# Minibinder design against a Sphingopyxis BRO-N domain-containing protein

Target sequence: MDTAHPIILEYTGNPIRAVVIDGRPWFVLNDVCRAFSLYMKNGQPQVDQPARRIAEEDQKFLRVHGKVGPRAVRLSSVRGLYEAVHPRTRRGLVPANAPTPAAANRFRRWIEGEAVPALERAAA

Starting binder: MTAKIELDYEELKILKNAVSSYTDDYAEKHVDTKGGQEIIQLLLRLSNKVLQEYFDMKAEYEAEKKRNQ

In silico complex, binder last:
């Protein structure tokens, strides 16, 4: 399996790497969290927090080119990202740095209105 | 067959750090190797279990501290 060359998407000047696998978009989870200020602590995305909300079939690791060279990174499907930004936990408890409803709505609007259409155009 | 263990908050915190670190390290070394992705999927399943329990316990721990202030 070779290193993936991502399609570089953007939100407010923050790059978000995406890859298309079997016709479906997958996003670098760290990039999404950073761009939308999701699960941030001390300026760093706390990727474990959203990752626990994502079913194992909606996340995977791939080696992807990046700023500091190729690295194994955690990807999420669109479905996984929607679960990750949901304001409630599975047990009803809300983590201290969970996404606000406003942040979740900004993410949802971007994914539906910008990201998925751009990836569909790139795959055509 | 399943196993059960009892962990307090500090033990669970160490465990989630260990599983998260090992998963990231394993993925970096083995994401491209034969069988590597299969093991990574097992690690993601394990990680989901441990992280869910940790963050649920952390939320309860923090809520209890706040009530006792």
């Amino acid at each position: 399996m070779d290193t993936a060359h991502p399609i570089i998407l953007e939100y407010t000047g923050n790059p978000i790497r995406a890859v298309v696998i079997d016709g479906r978009p997958w996003f670098v989870l760290n990039d999404v969290c950073r761009a939308f200020s999701l699960y941030m602590k001390n300026g760093q995305p706390q990727v474990d927090q959203p990752a626990r909300r994502i079913a194992e079939e909606d996340q995977k690791f791939l080696r992807v080119h990046g700023k500091v060279g190729p690295r194994a990174v955690r990807l999420s499907s669109v479905r996984g990202l929607y679960e990750a930004v949901h304001p409630r936990t599975r047990r009803g408890l809300v983590p201290a740095n969970a996404p606000t409803p406003a942040a979740a709505n900004r993410f949802r609007r971007w994914i539906e209105g910008e990201a998925v259409p751009a990836l569909e155009r790139a795959a055509a | 067959m399943t196993a059960k263990i009892e962990l307090d908050y500090e033990e669970l915190k160490i465990l989630k750090n260990a599983v998260s670190s090992y998963t990231d390290d394993y993925a970096e070394k083995h994401v491209d190797t034969k069988g590597g992705q299969e093991i990574i999927q097992l690690l993601l399943r394990l990680s989901n279990k441990v992280l869910q329990e940790y963050f649920d316990m952390k939320a309860e721990y923090e809520a209890e501290k706040k009530r006792n202030q």

All structures and binding changes here were predicted computationally, not measured.

## 1. E28T, Q41L, R45I

Binder E28 formed a salt bridge with target R63 and hydrogen-bonded to the A72 backbone. Binder Q41 bonded to the target's Q59 backbone, and R45 lay against target E56. Predicted call: far worse.

The variant could not be placed reliably, and was dropped. Losing these polar side chains together may have left it poorly anchored.

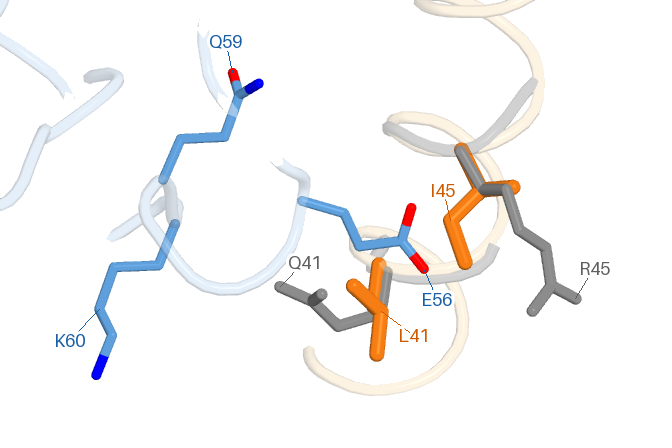
Q41L and R45I overlaid on the earlier pose near target E56, Q59 and K60, with old side chains gray, new ones orange and target residues blue. Here and below, any dashes link polar atoms that lie close in one sampled model; a bond that most other predictions lack is treated as absent in the text.

## 2. E28L, E53M

Binder E28 and E53 paired with target R63 and R91, respectively. The variant was predicted to bind more loosely than the best design so far, still the starting binder.

L28 only grazed target R63 and A72, and M53 made no lasting contact. Neutral side chains cannot form salt bridges, which probably explained the loss.

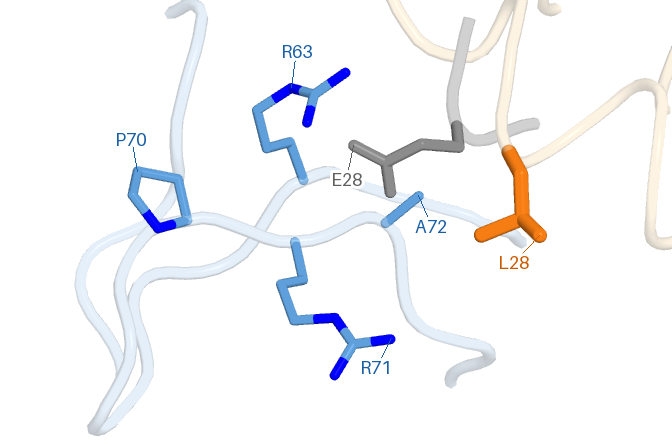
E28L beside target R63, P70, R71 and A72.

## 3. E28Y, Q37Y, Q41E

Binder E28 held target R63 and A72, while Q37 and Q41 hydrogen-bonded to the target backbone at F61 and Q59. Modelled binding was judged far worse.

No dependable pose emerged. The substitutions may have disrupted hydrogen bonding along the target's strand, though none could be singled out.

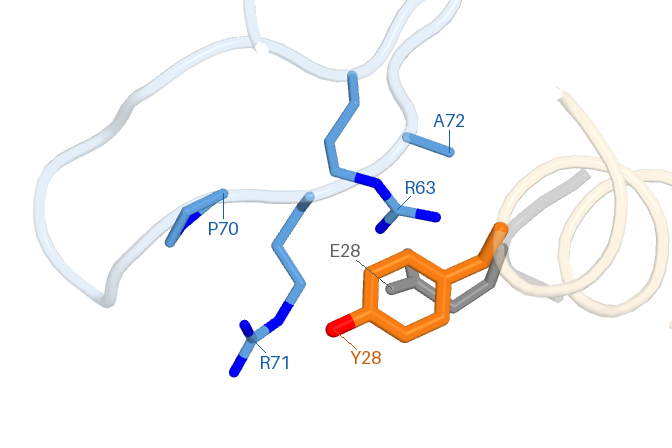
E28Y overlaid on the earlier pose near target R63, P70, R71 and A72.

## 4. R45Y, Q52S

Binder R45 rested against target E56, and binder Q52 hydrogen-bonded to target R52. Predicted call: about the same.

Y45 still met target E56, while S52 hardly reached the target. Binder D56 gained a salt bridge with target R52, perhaps offsetting the lost bond. The starting binder was retained.

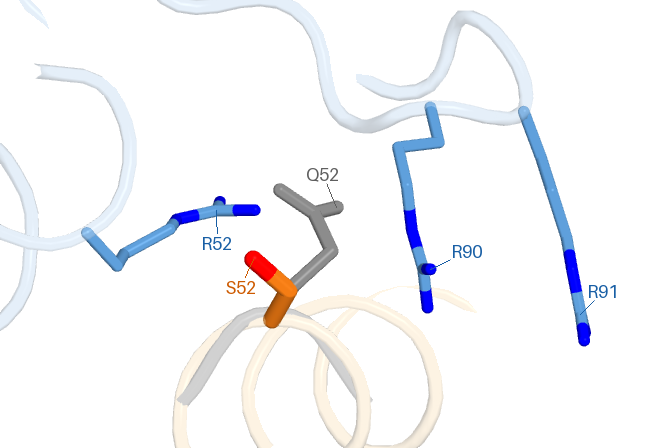
Q52S near target R52, R90 and R91.

## 5. D24G, A27K, Q41F

Binder D24 skimmed target F61 and R74, A27 sat against F61, and Q41 bonded to the target's Q59 backbone. The resulting binder was expected to be much looser than the best design so far.

Its placement was uncertain. Lysine may have crowded target F61, and glycine tends to destabilize helices, but neither explanation was tested alone.

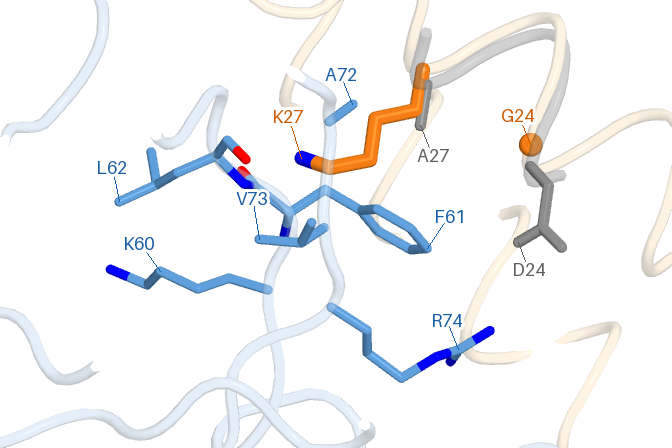
A27K and D24G overlaid on the earlier pose near target K60, F61, L62, A72, V73 and R74.

## 6. N48R, L51W

Binder N48 hydrogen-bonded to target Q59 and the I54 backbone, and binder L51 touched target D48 and R52. The variant's computed binding was judged far better.

Binder R48 lay along target R52 and bonded to the backbone of R52 and I54. W51 covered the same residues as leucine had. Arginine's reach and a broad ring against the target's helix plausibly both helped. The pair was carried forward.

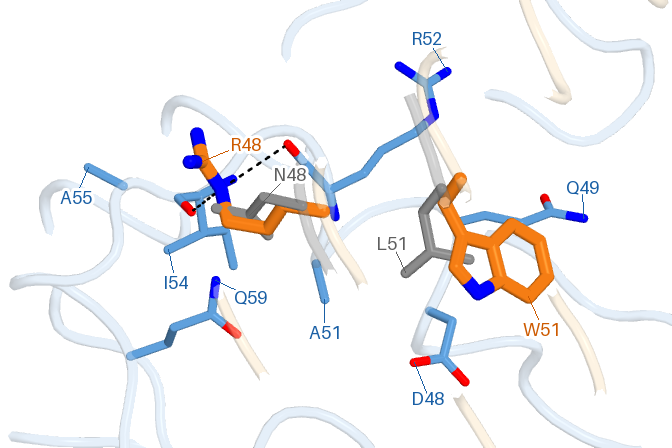
N48R and L51W among target D48, Q49, A51, R52, I54, A55 and Q59.

## 7. T23L, T33S, Q52S

Binder T23 touched target F61, loop residue T33 had no lasting contact, and Q52 bonded to target R52 and leaned on R90. Predicted call: better.

L23 stayed against target F61, S33 remained free, and S52 only brushed target R52. Leucine may suit an aromatic neighbor and a helix better than threonine, although the contacts did not establish the cause. All three substitutions were kept.

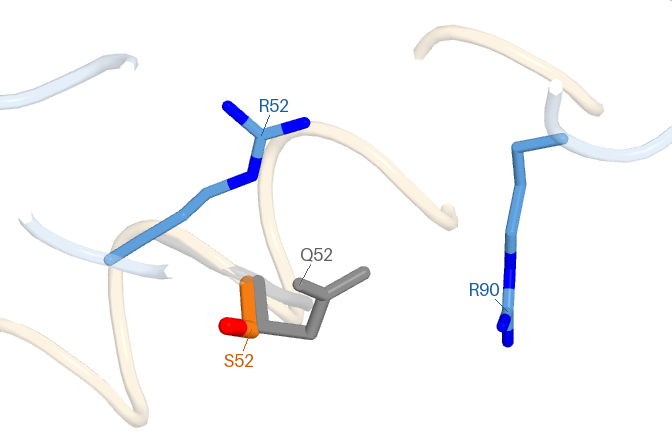
Q52S near target R52 and R90.

## 8. K16Y, D24N, W51F

Binder K16 had no stable partner, D24 grazed target F61, and W51 lay against target D48, Q49 and R52. The variant was predicted to bind more tightly than the best design so far.

Y16 rested against target D48 and hydrogen-bonded to it. N24 remained peripheral, and F51 kept target D48 and R52. Binder F55 also reached target D48, and binder D56 paired with target R52. Fuller coverage of this helix was a likely benefit, and all three substitutions were carried forward.

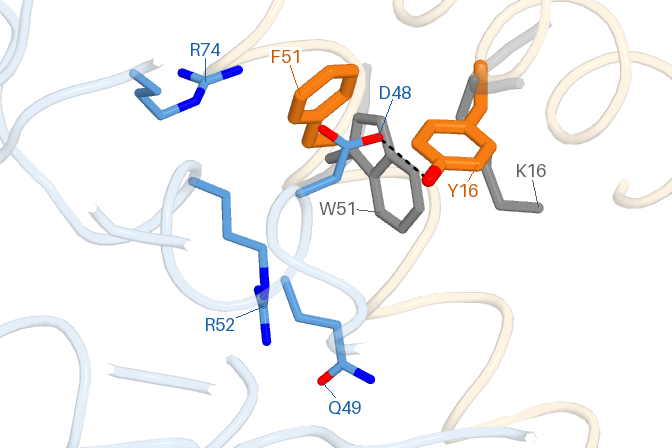
W51F and K16Y around target D48, Q49, R52 and R74.

## 9. N24D, R48F

Binder N24 scarcely met target F61, and binder R48 bonded to the target's I54 backbone. Modelled binding was judged worse, and the trial 8 design stayed.

The binder adopted a different pose, with D24 pairing with target R108 and R109, and F48 against target Y82, H86 and R108. Phenylalanine's side chain cannot donate a hydrogen bond, which may have weakened the original placement.

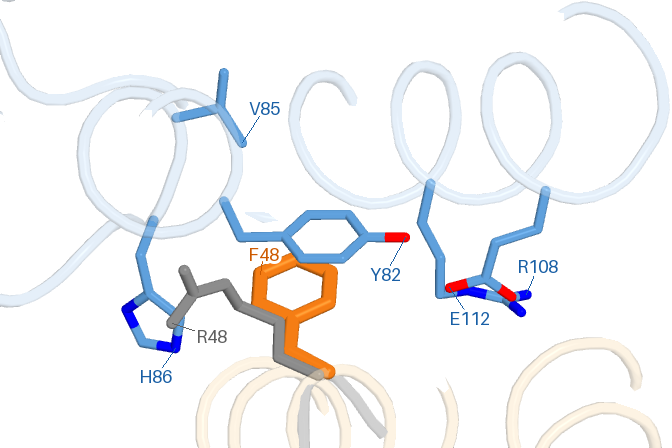
R48F near target Y82, V85, H86, R108 and E112, with the old binder overlaid on the new pose.

## 10. A27D, R45Y, F55D

Binder A27 touched target F61, R45 paired with target E56, and F55 covered target D48, Q49 and R52. Predicted call: far worse.

No reliable complex was found. R45Y had been tolerated in trial 4, so suspicion fell on the aspartates, which put charges where nonpolar side chains had fitted.

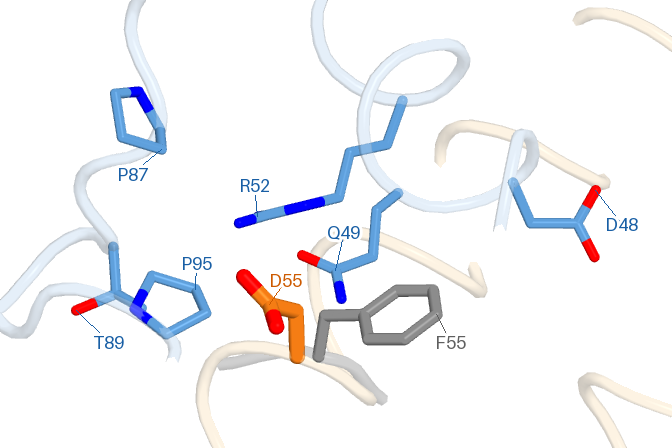
F55D overlaid on the earlier pose near target D48, Q49, R52, P87, T89 and P95.

## 11. S20H, E28D, E60P

Binder S20 bonded to target D48, E28 engaged target R63, R71 and A72, and E60 paired with target R91 and touched L93. The resulting binder was expected to be much looser than the best design so far.

H20 kept its bond, but D28 made only glancing contact and P60 none that lasted. Aspartate was apparently too short despite its matching charge, and proline may also have disturbed the helix.

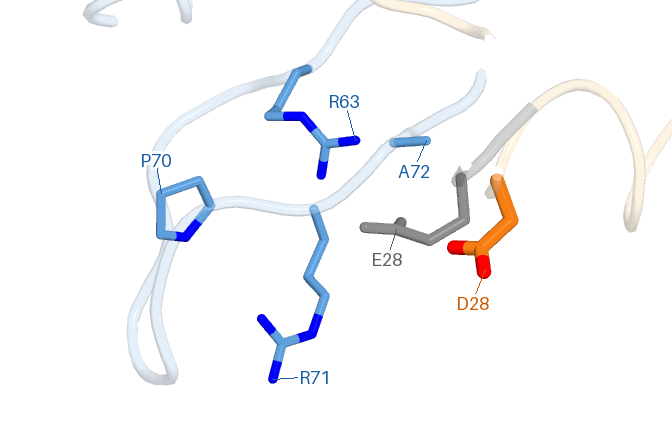
E28D beside target R63, P70, R71 and A72.

## 12. D32I, F51D

Binder D32 paired with target R63 and made a backbone hydrogen bond with M1. Binder F51 lay against target D48 and R52. Computed binding was judged far worse.

I32 touched target R63 without a salt bridge, and D51 hardly met target R52. Binder Y16 moved from target D48 to R52. Losing both a charge pair and a ring probably loosened separate parts of the interface.

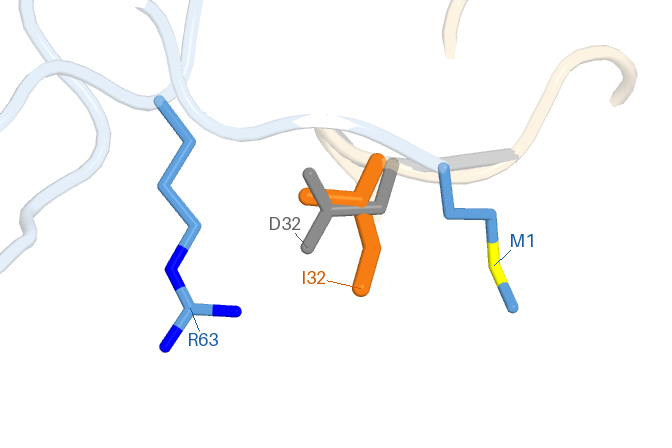
D32I near target M1 and R63.

## 13. V31G, F55E

Binder V31 nestled among target F61, L62, R63 and A72, while F55 covered target D48, Q49 and R52. Predicted call: far worse.

G31 only brushed target M1, and E55 lay against target T89 and paired with R91. The new salt bridge apparently could not replace the lost nonpolar contacts.

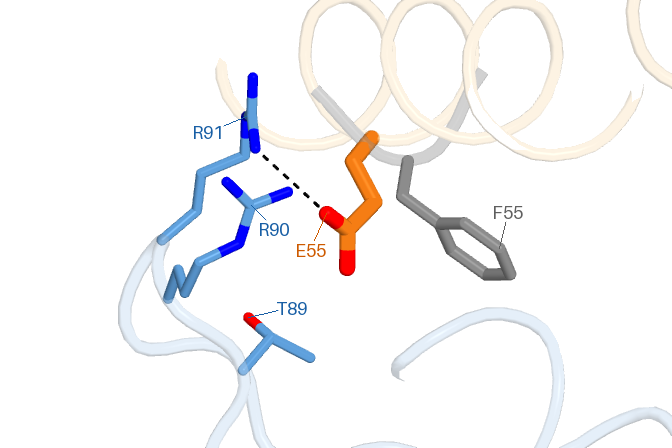
F55E near target T89, R90 and R91, with the old binder overlaid on the new pose.

## 14. Y16N, F55Q, D56H

Binder Y16 bonded to target D48, F55 covered target D48, Q49 and R52, and D56 paired with target R52 and R90. The variant was predicted to bind far more loosely than the best design so far.

The pose shifted. N16 grazed target R52, Q55 met target L93, and H56 scarcely reached it. Binder E28 also lost its salt bridge with target R63, suggesting that changes at one end had unsettled the other.

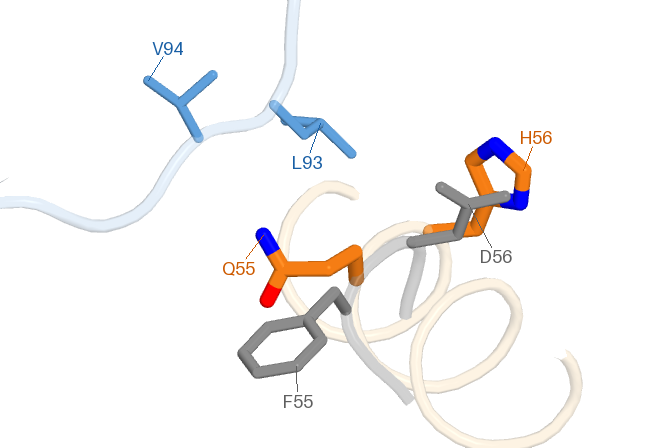
F55Q and D56H near target L93 and V94, with the old binder overlaid on the new pose.

## 15. Y16N, I40V

Binder Y16 lay against and bonded to target D48, and I40 touched target F61. Modelled binding was judged far worse.

V40 still met target F61, but N16 only skimmed target R52, and binder F51 lost target D48. Asparagine probably lacked tyrosine's reach, although the smaller valine could have contributed.

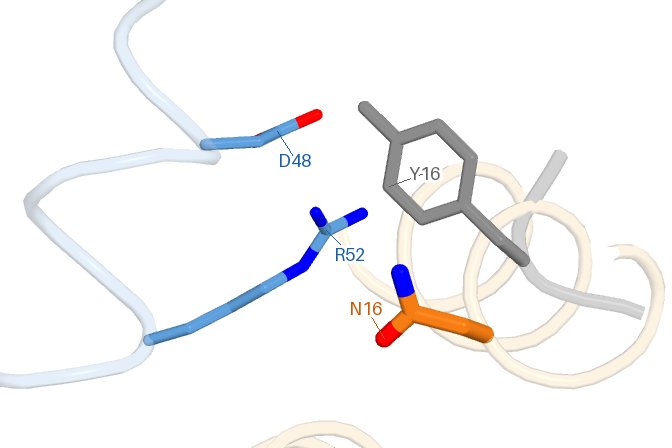
Y16N near target D48 and R52.

## 16. L44V, E53A, D56E

Binder L44 touched target Q59 and F61, E53 paired with target R90, and D56 paired with target R52 and R90. Predicted call: about the same.

V44 kept leucine's partners and E56 kept the salt bridges, while A53 lost contact. An acid at binder position 56 seemed sufficient for these arginines. The trial 8 design was retained.

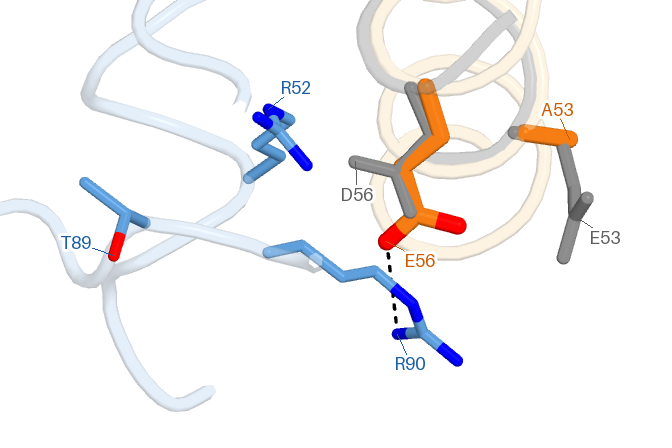
D56E and E53A near target R52, T89 and R90.

## 17. F51M, S52N, F55E

Binder F51 and F55 both lay against target D48 and R52, with F55 also touching Q49. Binder S52 grazed target R52 and R90. The resulting binder was expected to be much looser than the best design so far.

M51 kept only target R52, N52 met target R90, and E55 paired with target R53 and touched T89. Binder Y16 also left target D48. Removing the rings probably undid the fit around that residue.

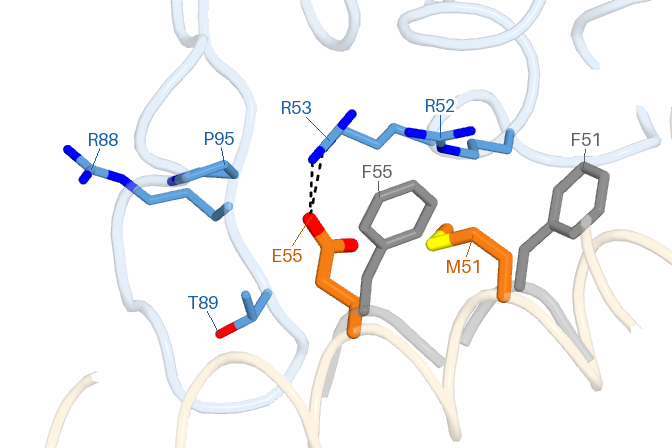
F55E and F51M near target R52, R53, R88, T89 and P95, with the old binder overlaid on the new pose.

## 18. S20Y, F51N, E53D

Binder S20 bonded to target D48, F51 touched target D48 and R52, and E53 paired with target R90. Computed binding was judged worse.

Y20 lay against target D48 and R52 and bonded to the D48 backbone, N51 bonded to the target's R52 backbone, and D53 lost contact. Binder Y16 moved from target D48 to R52. The new tyrosine may have only partly compensated for the missing phenylalanine.

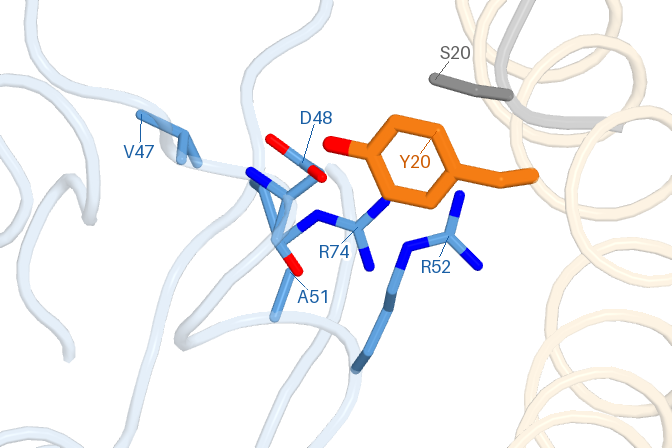
S20Y among target V47, D48, A51, R52 and R74.

## 19. L23R, D32N, F51Y

Binder L23 touched target F61, D32 engaged target R63 and M1, and F51 rested against target D48 and R52. Predicted call: far worse.

R23 kept target F61 and paired with target D48, but came close to the like-charged R74. N32 bonded to the target's D2 backbone instead of pairing with R63. Since Y51 preserved the ring's contacts, repulsion and the lost salt bridge were the likelier causes. The variant was dropped.

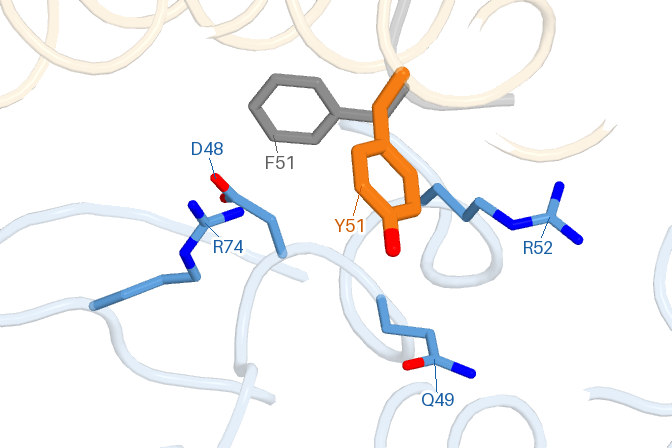
F51Y near target D48, Q49, R52 and R74.

## The best design

The trial 8 design was best overall, with a confidently modelled interface and far better predicted binding than the start. It carried K16Y, T23L, D24N, T33S, N48R, L51F and Q52S.

Final binder: MTAKIELDYEELKILYNAVSSYLNDYAEKHVDSKGGQEIIQLLLRLSRKVFSEYFDMKAEYEAEKKRNQ

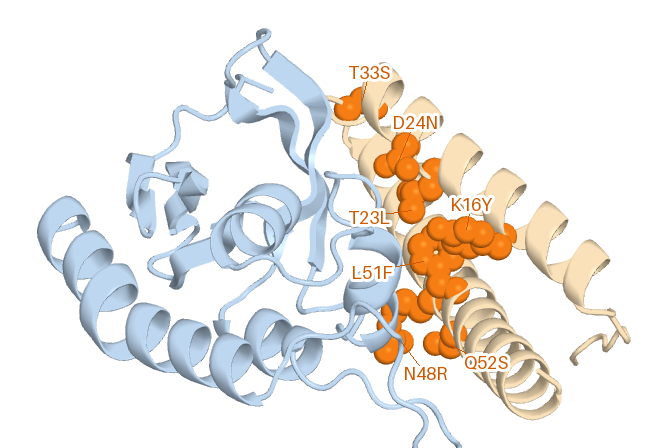
The whole final complex, with the target pale blue, the binder pale orange and side chains that differ from the start as orange spheres.

## What the predictions favor

Because substitutions came in groups, these preferences are inferences. Around target D48, Q49 and R52, the predictions favor aromatic side chains at binder positions 16, 51 and 55, with hydrogen bonds to target D48 from Y16 and S20. Arginine at binder position 48 suits the target backbone at I54.

Target F61 favors nonpolar neighbors at binder positions 23, 27, 31, 40 and 44, with binder Q37 bonding to its backbone. Target R63 favors acids at binder positions 28 and 32, specifically the longer glutamate at 28. Either acid at binder position 56 serves target R52 and R90, while E60 pairs with target R91. Binder positions 45, 52 and 53 appear more forgiving.

The predictions disfavor trading the interface rings for acids or amides, removing the side chain at binder position 31, neutralizing the acids facing target R63, and placing a positive charge near target R74. New salt bridges did not rescue variants that gave up established contacts.